# Fitting a minibinder to a bacterial DUF3037 protein

The target is a bacterial protein containing a DUF3037 domain. Its binding site is a set of helices and loops where alanines and valines lie alongside a tryptophan and several polar or charged residues.

Target sequence: MAELFEYALVRVVPRVERGECMNVGVLLWCQGAGYLELRCLLDGDRLAALDPFLDLGAVRTHLDALHKVCVGGPAAGAAGVMSPGERFRWLTAPRSTVVQTSPVHTGVTADPAAELDHLVDVLVDRQRPPGGTAG

Starting minibinder, 75 residues: GKMTLKEFLKKYEDPIEEALKNLSPEQRKVYKKYFKKAAEVAIERGNETLFLDFLIFAPEYPPGEFEKFMDELLQ

Predicted starting complex, target first:
Amino acid sequence: MAELFEYALVRVVPRVERGECMNVGVLLWCQGAGYLELRCLLDGDRLAALDPFLDLGAVRTHLDALHKVCVGGPAAGAAGVMSPGERFRWLTAPRSTVVQTSPVHTGVTADPAAELDHLVDVLVDRQRPPGGTAG
Amino acid sequence: GKMTLKEFLKKYEDPIEEALKNLSPEQRKVYKKYFKKAAEVAIERGNETLFLDFLIFAPEYPPGEFEKFMDELLQ
Repeated sequence: MAELFEYALVRVVPRVERGECMNVGVLLWCQGAGYLELRCLLDGDRLAALDPFLDLGAVRTHLDALHKVCVGGPAAGAAGVMSPGERFRWLTAPRSTVVQTSPVHTGVTADPAAELDHLVDVLVDRQRPPGGTAG
Repeated sequence: GKMTLKEFLKKYEDPIEEALKNLSPEQRKVYKKYFKKAAEVAIERGNETLFLDFLIFAPEYPPGEFEKFMDELLQ
């Protein structure tokens, strides 16, 4: 049965004032399946080409923290008191930090985990449109 | 107007309590250093996401890297 899902791209914006970014992951929420998950694919060489002064260690730390928030429970720290839907809304709130998300997009899927893998393959791994819209 | 600091901390008491449960001594020191500032800036800007970002991400950073994150967050 196909269910409504929401997703956002996870982006690294090395110099927030410049606005240049690279997609590094996908965050997906499917309420009907209780599925909240983050998948990242971090290409250090491409990020260094975008900005050689980027602190990649800090980026990895932040992405690890986002993943823990998706897992929930004790791993999520303070976010553990929030429902998965509340965590998704907080994770996708607009920010002016080095790690940000795109606007939220919607779709339908019968398999949220397969959909997440597909979105990473199409939007992160093979295509890096500058400032482009996720579909 | 704006929410007082006392009212703000009451509103977020459950996530604050959860954040404090399992902090190492090093993490607790960093938390105490920035806690009031993060709350005050969140109130001033009307941006409660900022405070939650502080609560959730602060324990994940080594102290030196956390200060860079806080500078970025509070700018």

Every structure and outcome here is a computed prediction, with nothing measured in a lab. Each variant is made from the running best and compared with it, and only improvements carry forward.

## Helix 3 and the following loop

In the phenylalanine 57 to aspartate variant, the predicted interaction is greatly weakened. The binder's Phe57 rests against the target's His62, Ala65, Leu66 and Trp90, whereas the variant has no reliable placement. A short, charged side chain probably cannot replace a ring on this largely nonpolar patch.

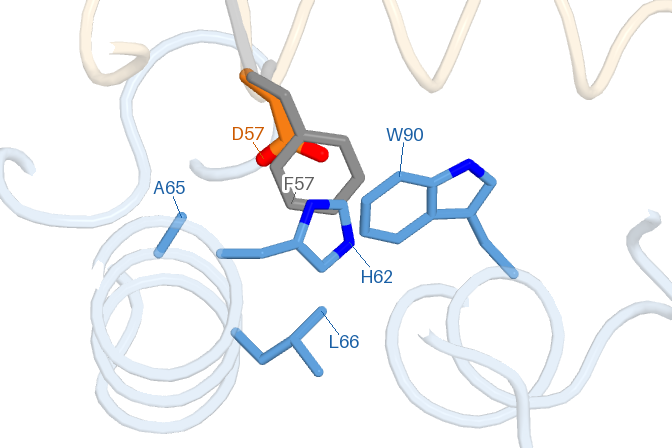
Phenylalanine 57 to aspartate, laid onto the earlier pose, with the old side chain gray, the new one orange, and target His62, Ala65, Leu66 and Trp90 blue. Dashes in these pictures mark polar contacts in a single prediction; some don't hold up in repeat predictions, and the text doesn't count them.

Tyrosine 61 to methionine is expected to leave the binder holding on more tightly, and it carries forward. In this binder loop, tyrosine touches the target's Thr61 and hydrogen-bonds to its His62, while methionine only grazes them. Elsewhere, binder Glu18 gains target Gly77, binder Glu65 gains target Ala58, and binder Ile56 loses target Ala78. The benefit may come from this resettling.

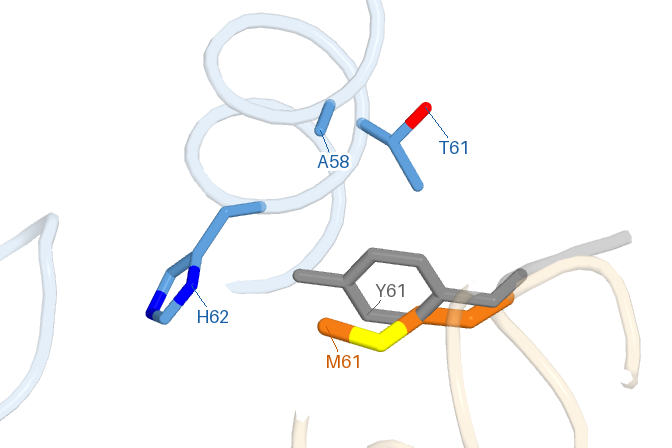
Tyrosine 61 to methionine, with target Ala58, Thr61 and His62.

## Helix 1 and the wider binding face

For proline 15 to methionine, the predicted outcome is a large gain of affinity, giving a new running best. Proline, in binder helix 1, touches only the target's Val81, while methionine also reaches its Ala78 and Met82. The longer side chain probably buries more nonpolar surface, and removing proline may also steady the helix.

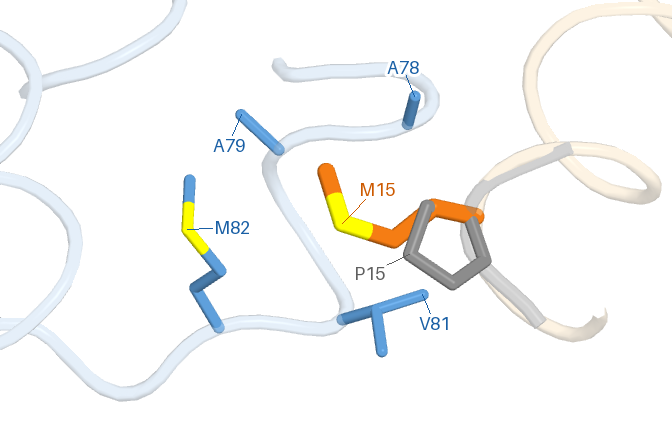
Proline 15 to methionine, with target Ala78, Ala79, Val81 and Met82.

When glycine 46 to aspartate is introduced, the modelled complex is about as tight as before, so glycine stays. Neither residue makes lasting contact with the target from this binder loop.

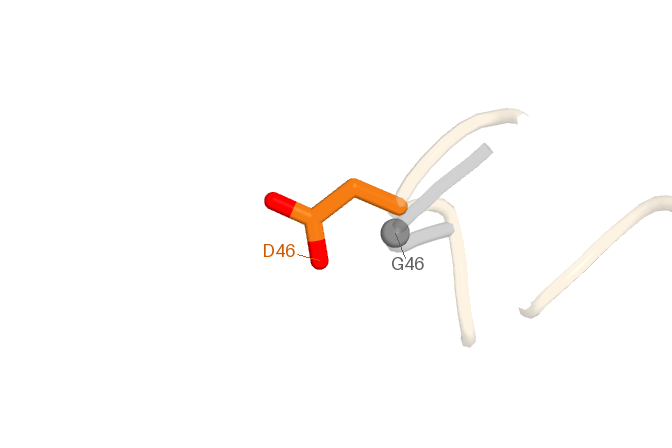
Glycine 46 to aspartate, with no target residue close enough to draw.

With isoleucine 56 to lysine and glutamate 65 to leucine together, affinity is estimated to be far below that of the running best. Beforehand, Ile56 in binder helix 3 lies against target Ala79 and Trp90, and Glu65 in binder helix 4 meets target Ala58. Afterward, no dependable complex emerges. Burying lysine's charge is a plausible cause, but the mutations' effects cannot be separated.

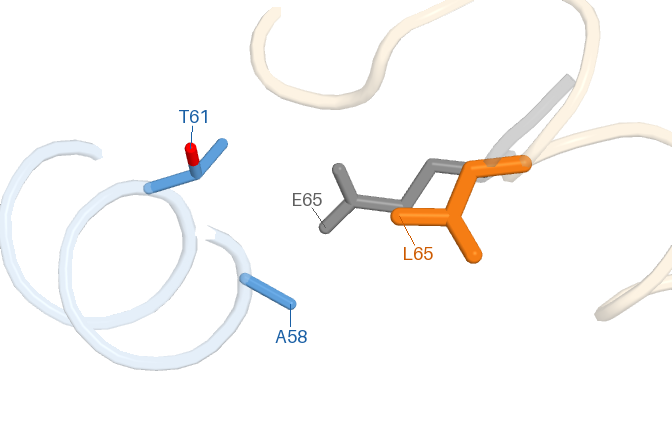
Glutamate 65 to leucine, laid onto the earlier pose, with target Ala58 and Thr61.

The methionine 15 to phenylalanine variant is predicted to bind much less tightly than the running best. The ring keeps the target's Val81 and Met82 but loses its Ala78. Being hydrophobic is apparently not enough here: a flexible chain may follow this surface better than a rigid ring.

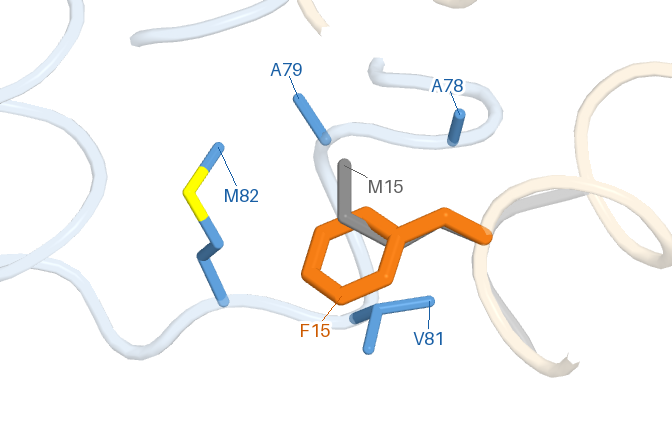
Methionine 15 to phenylalanine, with target Ala78, Ala79, Val81 and Met82.

In the glutamate 18 to glutamine variant, the computed interaction is preserved, and glutamate stays. This helix 1 position keeps target Ala78 and lets go of target Val81, suggesting that neither the lost contact nor the negative charge is essential.

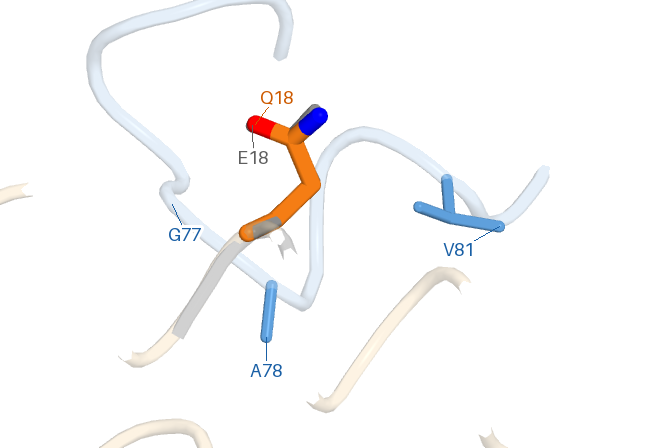
Glutamate 18 to glutamine, with target Gly77, Ala78 and Val81.

## Around the target's alanine-rich stretch

Leucine 55 to methionine is expected to loosen the binder's hold. Both side chains merely brush the target's Ala78 from helix 3, so the contacts do not explain the loss.

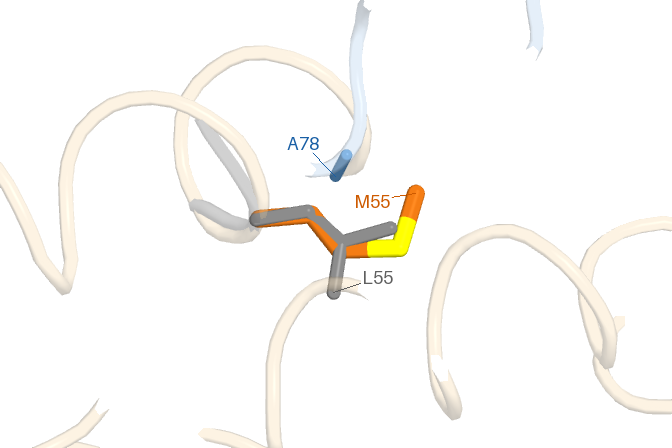
Leucine 55 to methionine, with target Ala78.

For methionine 15 to serine with isoleucine 56 to tryptophan, the prediction is a large loss of affinity. The original residues cover the target's Ala78, Ala79, Val81, Met82 and Trp90, and the variant cannot be placed with confidence. Serine may be too small and polar, tryptophan too bulky, or both.

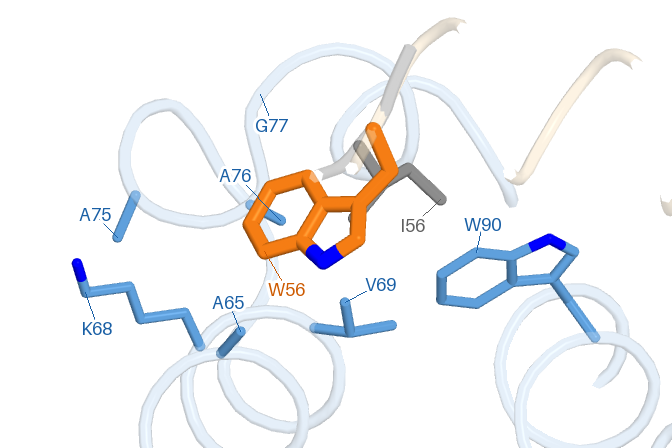
Isoleucine 56 to tryptophan, with target residues including Ala65, Val69, Ala76 and Trp90.

When glutamate 60 to leucine and glutamate 65 to aspartate are introduced, the modelled complex is tighter, and both carry forward. Binder Leu60, in helix 3, gives up glutamate's salt bridge to target Lys68, but still touches that residue and target Ala65, and adds target Ala76. Binder position 65 moves from target Ala58 to target Thr61, forming a hydrogen bond, while binder Met61 settles against target His62. The nonpolar contacts and the hydrogen bond could each help, so neither mutation gets sole credit.

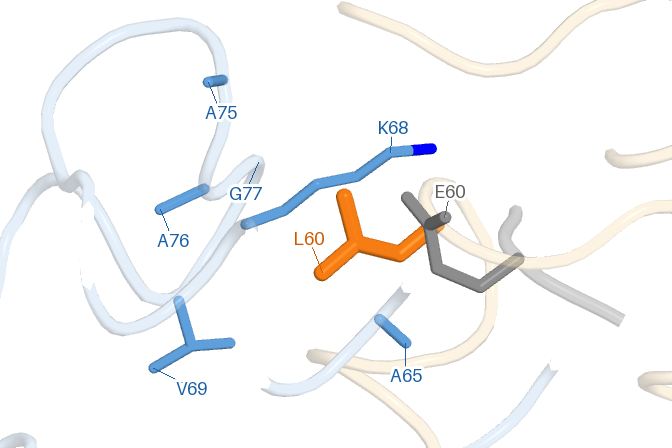
Glutamate 60 to leucine, with target residues including Ala65, Lys68 and Ala76.

The glutamate 17 to lysine variant's affinity is estimated to be close to that of the running best, which stays unchanged. Neither side chain steadily engages the target from helix 1, which probably explains why reversing the charge matters so little.

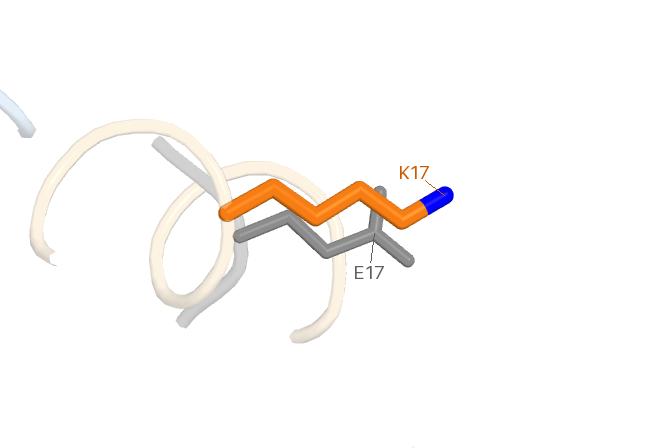
Glutamate 17 to lysine, with no target residue near enough to show.

The leucine 55 to lysine variant is predicted to bind far less tightly than the running best. Leucine hardly reaches the target's Ala78, yet with lysine the binder's placement becomes uncertain. Since methionine also does worse here, leucine may support the binder's own fold, though the target contacts cannot establish that.

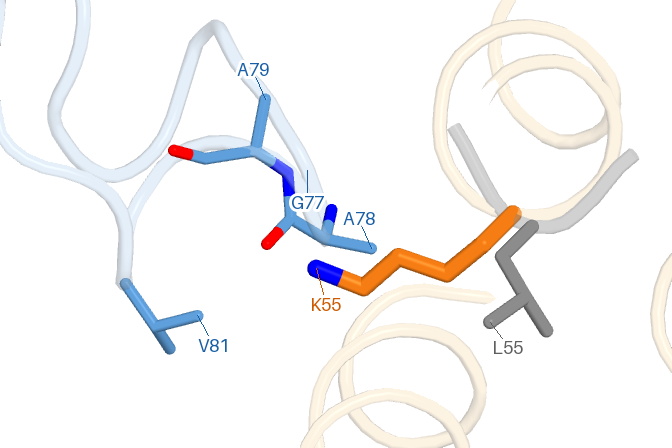
Leucine 55 to lysine, laid onto the earlier pose, with target Gly77, Ala78, Ala79 and Val81.

## Around the target's Trp90 and nearby loop

In the aspartate 53 to threonine variant, the predicted interaction is much weaker. Asp53, in binder helix 3, hydrogen-bonds to target Trp90 and forms a salt bridge with target Arg95. Threonine keeps the hydrogen bond and leans on the tryptophan, but loses the salt bridge. That points to the charge pair as an important contribution.

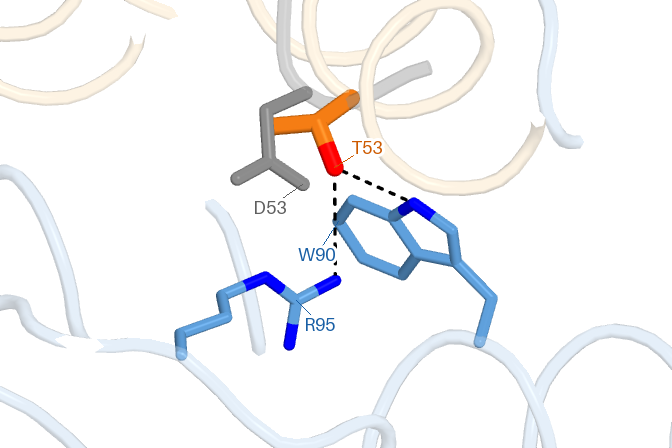
Aspartate 53 to threonine, with target Trp90 and Arg95.

Methionine 15 to arginine with leucine 60 to arginine is expected to leave the binder far more loosely attached. No trustworthy arrangement emerges for the variant. Both mutations put positive charge where nonpolar side chains met the target, and binder Arg60 might also repel target Lys68, but their separate costs are unknown.

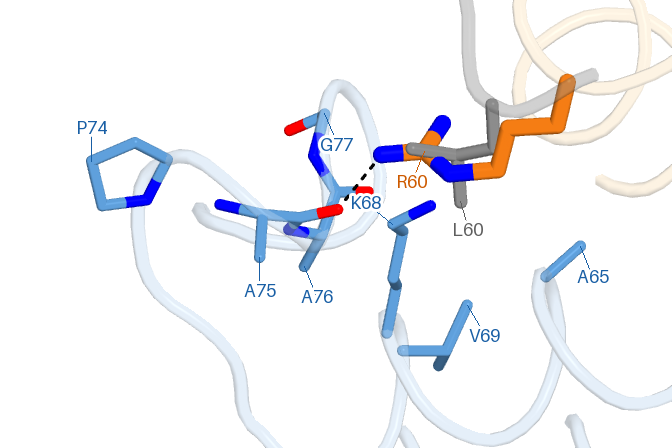
Leucine 60 to arginine, with target residues including Ala65, Lys68 and Ala76.

For aspartate 53 to tryptophan with phenylalanine 57 to methionine, the computed result is a large drop in affinity. Binder Trp53 touches the target's Leu66, Trp90, Leu91 and Arg95 but makes neither the hydrogen bond nor the salt bridge. Binder Met57 keeps the ring's contacts except for target Trp90. Elsewhere, binder Asp65 approaches the like-charged target Asp55, binder Glu18 loses target Val81, and binder Glu72 gains target Thr97 and a hydrogen bond to the backbone of target Val98. The added contacts apparently cannot make up for those lost.

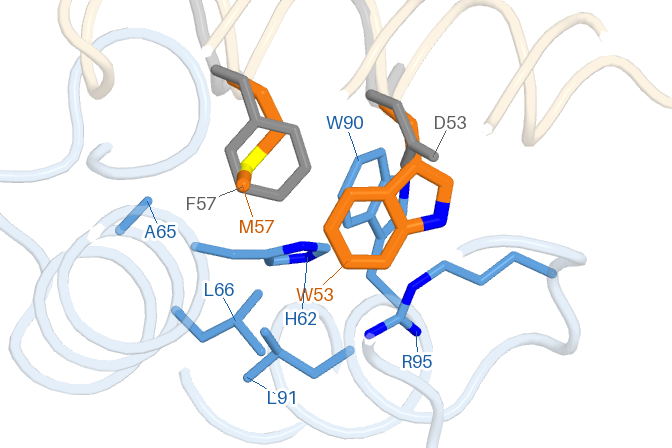
Aspartate 53 to tryptophan and phenylalanine 57 to methionine, with target residues including Leu66, Trp90 and Arg95.

When glutamate 17 to lysine and phenylalanine 69 to tyrosine are introduced, predicted binding is essentially no different, and neither is kept. Binder position 17 still has no steady partner, and either ring in helix 4 rests on the target's His62 and Thr97. The extra hydroxyl seems tolerated.

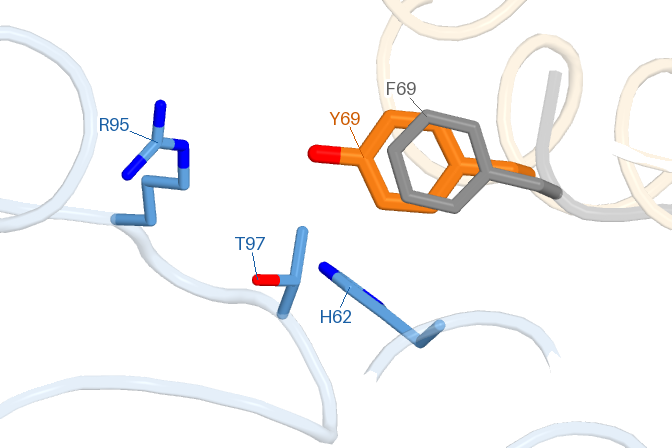
Phenylalanine 69 to tyrosine, with target His62, Arg95 and Thr97.

With leucine 52 to lysine and isoleucine 56 to valine, estimated affinity is close to that of the running best, so neither carries forward. Both helix 3 positions still touch target Trp90, and valine retains target Ala79, although binder Met15 loses target Met82. Valine resembles isoleucine, and lysine's hydrocarbon stem may stand in for leucine.

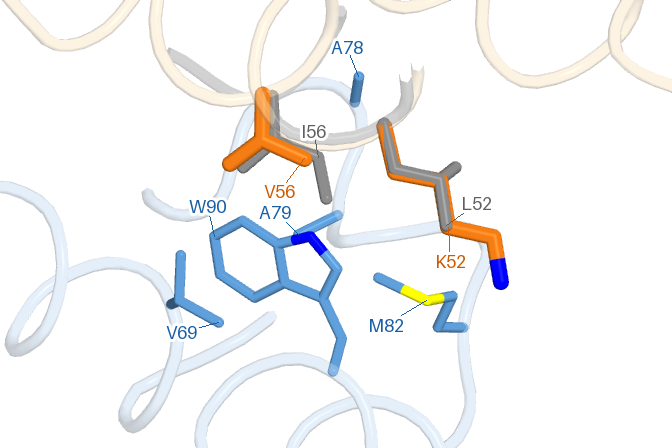
Leucine 52 to lysine and isoleucine 56 to valine, with target residues including Ala79, Met82 and Trp90.

## The whole interface

The best design overall combines tyrosine 61 to methionine, proline 15 to methionine, glutamate 60 to leucine and glutamate 65 to aspartate. Its interface is modelled with confidence, and its predicted binding is far better than the starting design's.

Final sequence: GKMTLKEFLKKYEDMIEEALKNLSPEQRKVYKKYFKKAAEVAIERGNETLFLDFLIFAPLMPPGDFEKFMDELLQ

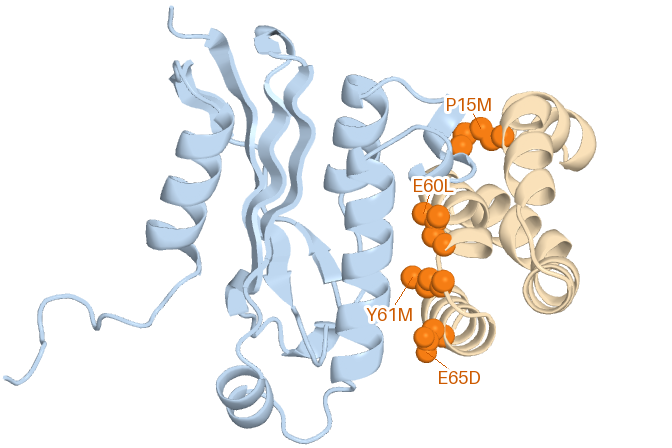
The final complex, with the target pale blue, the binder pale orange, and side chains that differ from the start as orange spheres.

The predictions favor a binder that meets the target's Trp90 with an aromatic ring at 57, a branched nonpolar residue at 56, and an aspartate at 53 that also pairs with target Arg95. They favor flexible methionine at binder position 15, across the target's Ala78, Val81 and Met82, and leucine at binder position 55 despite its scant contact. The binder's Met61 helps, as do its Leu60 and Asp65 taken together, while positions 17, 18, 46, 52 and 69 tolerate the substitutions tried.

On the binder, the predictions argue against charge at 55 or 57, proline or phenylalanine at 15, and losing the acid at 53. Less certainly, because those mutations come in pairs, they also discourage lysine or tryptophan at 56, serine or arginine at 15, and arginine at 60.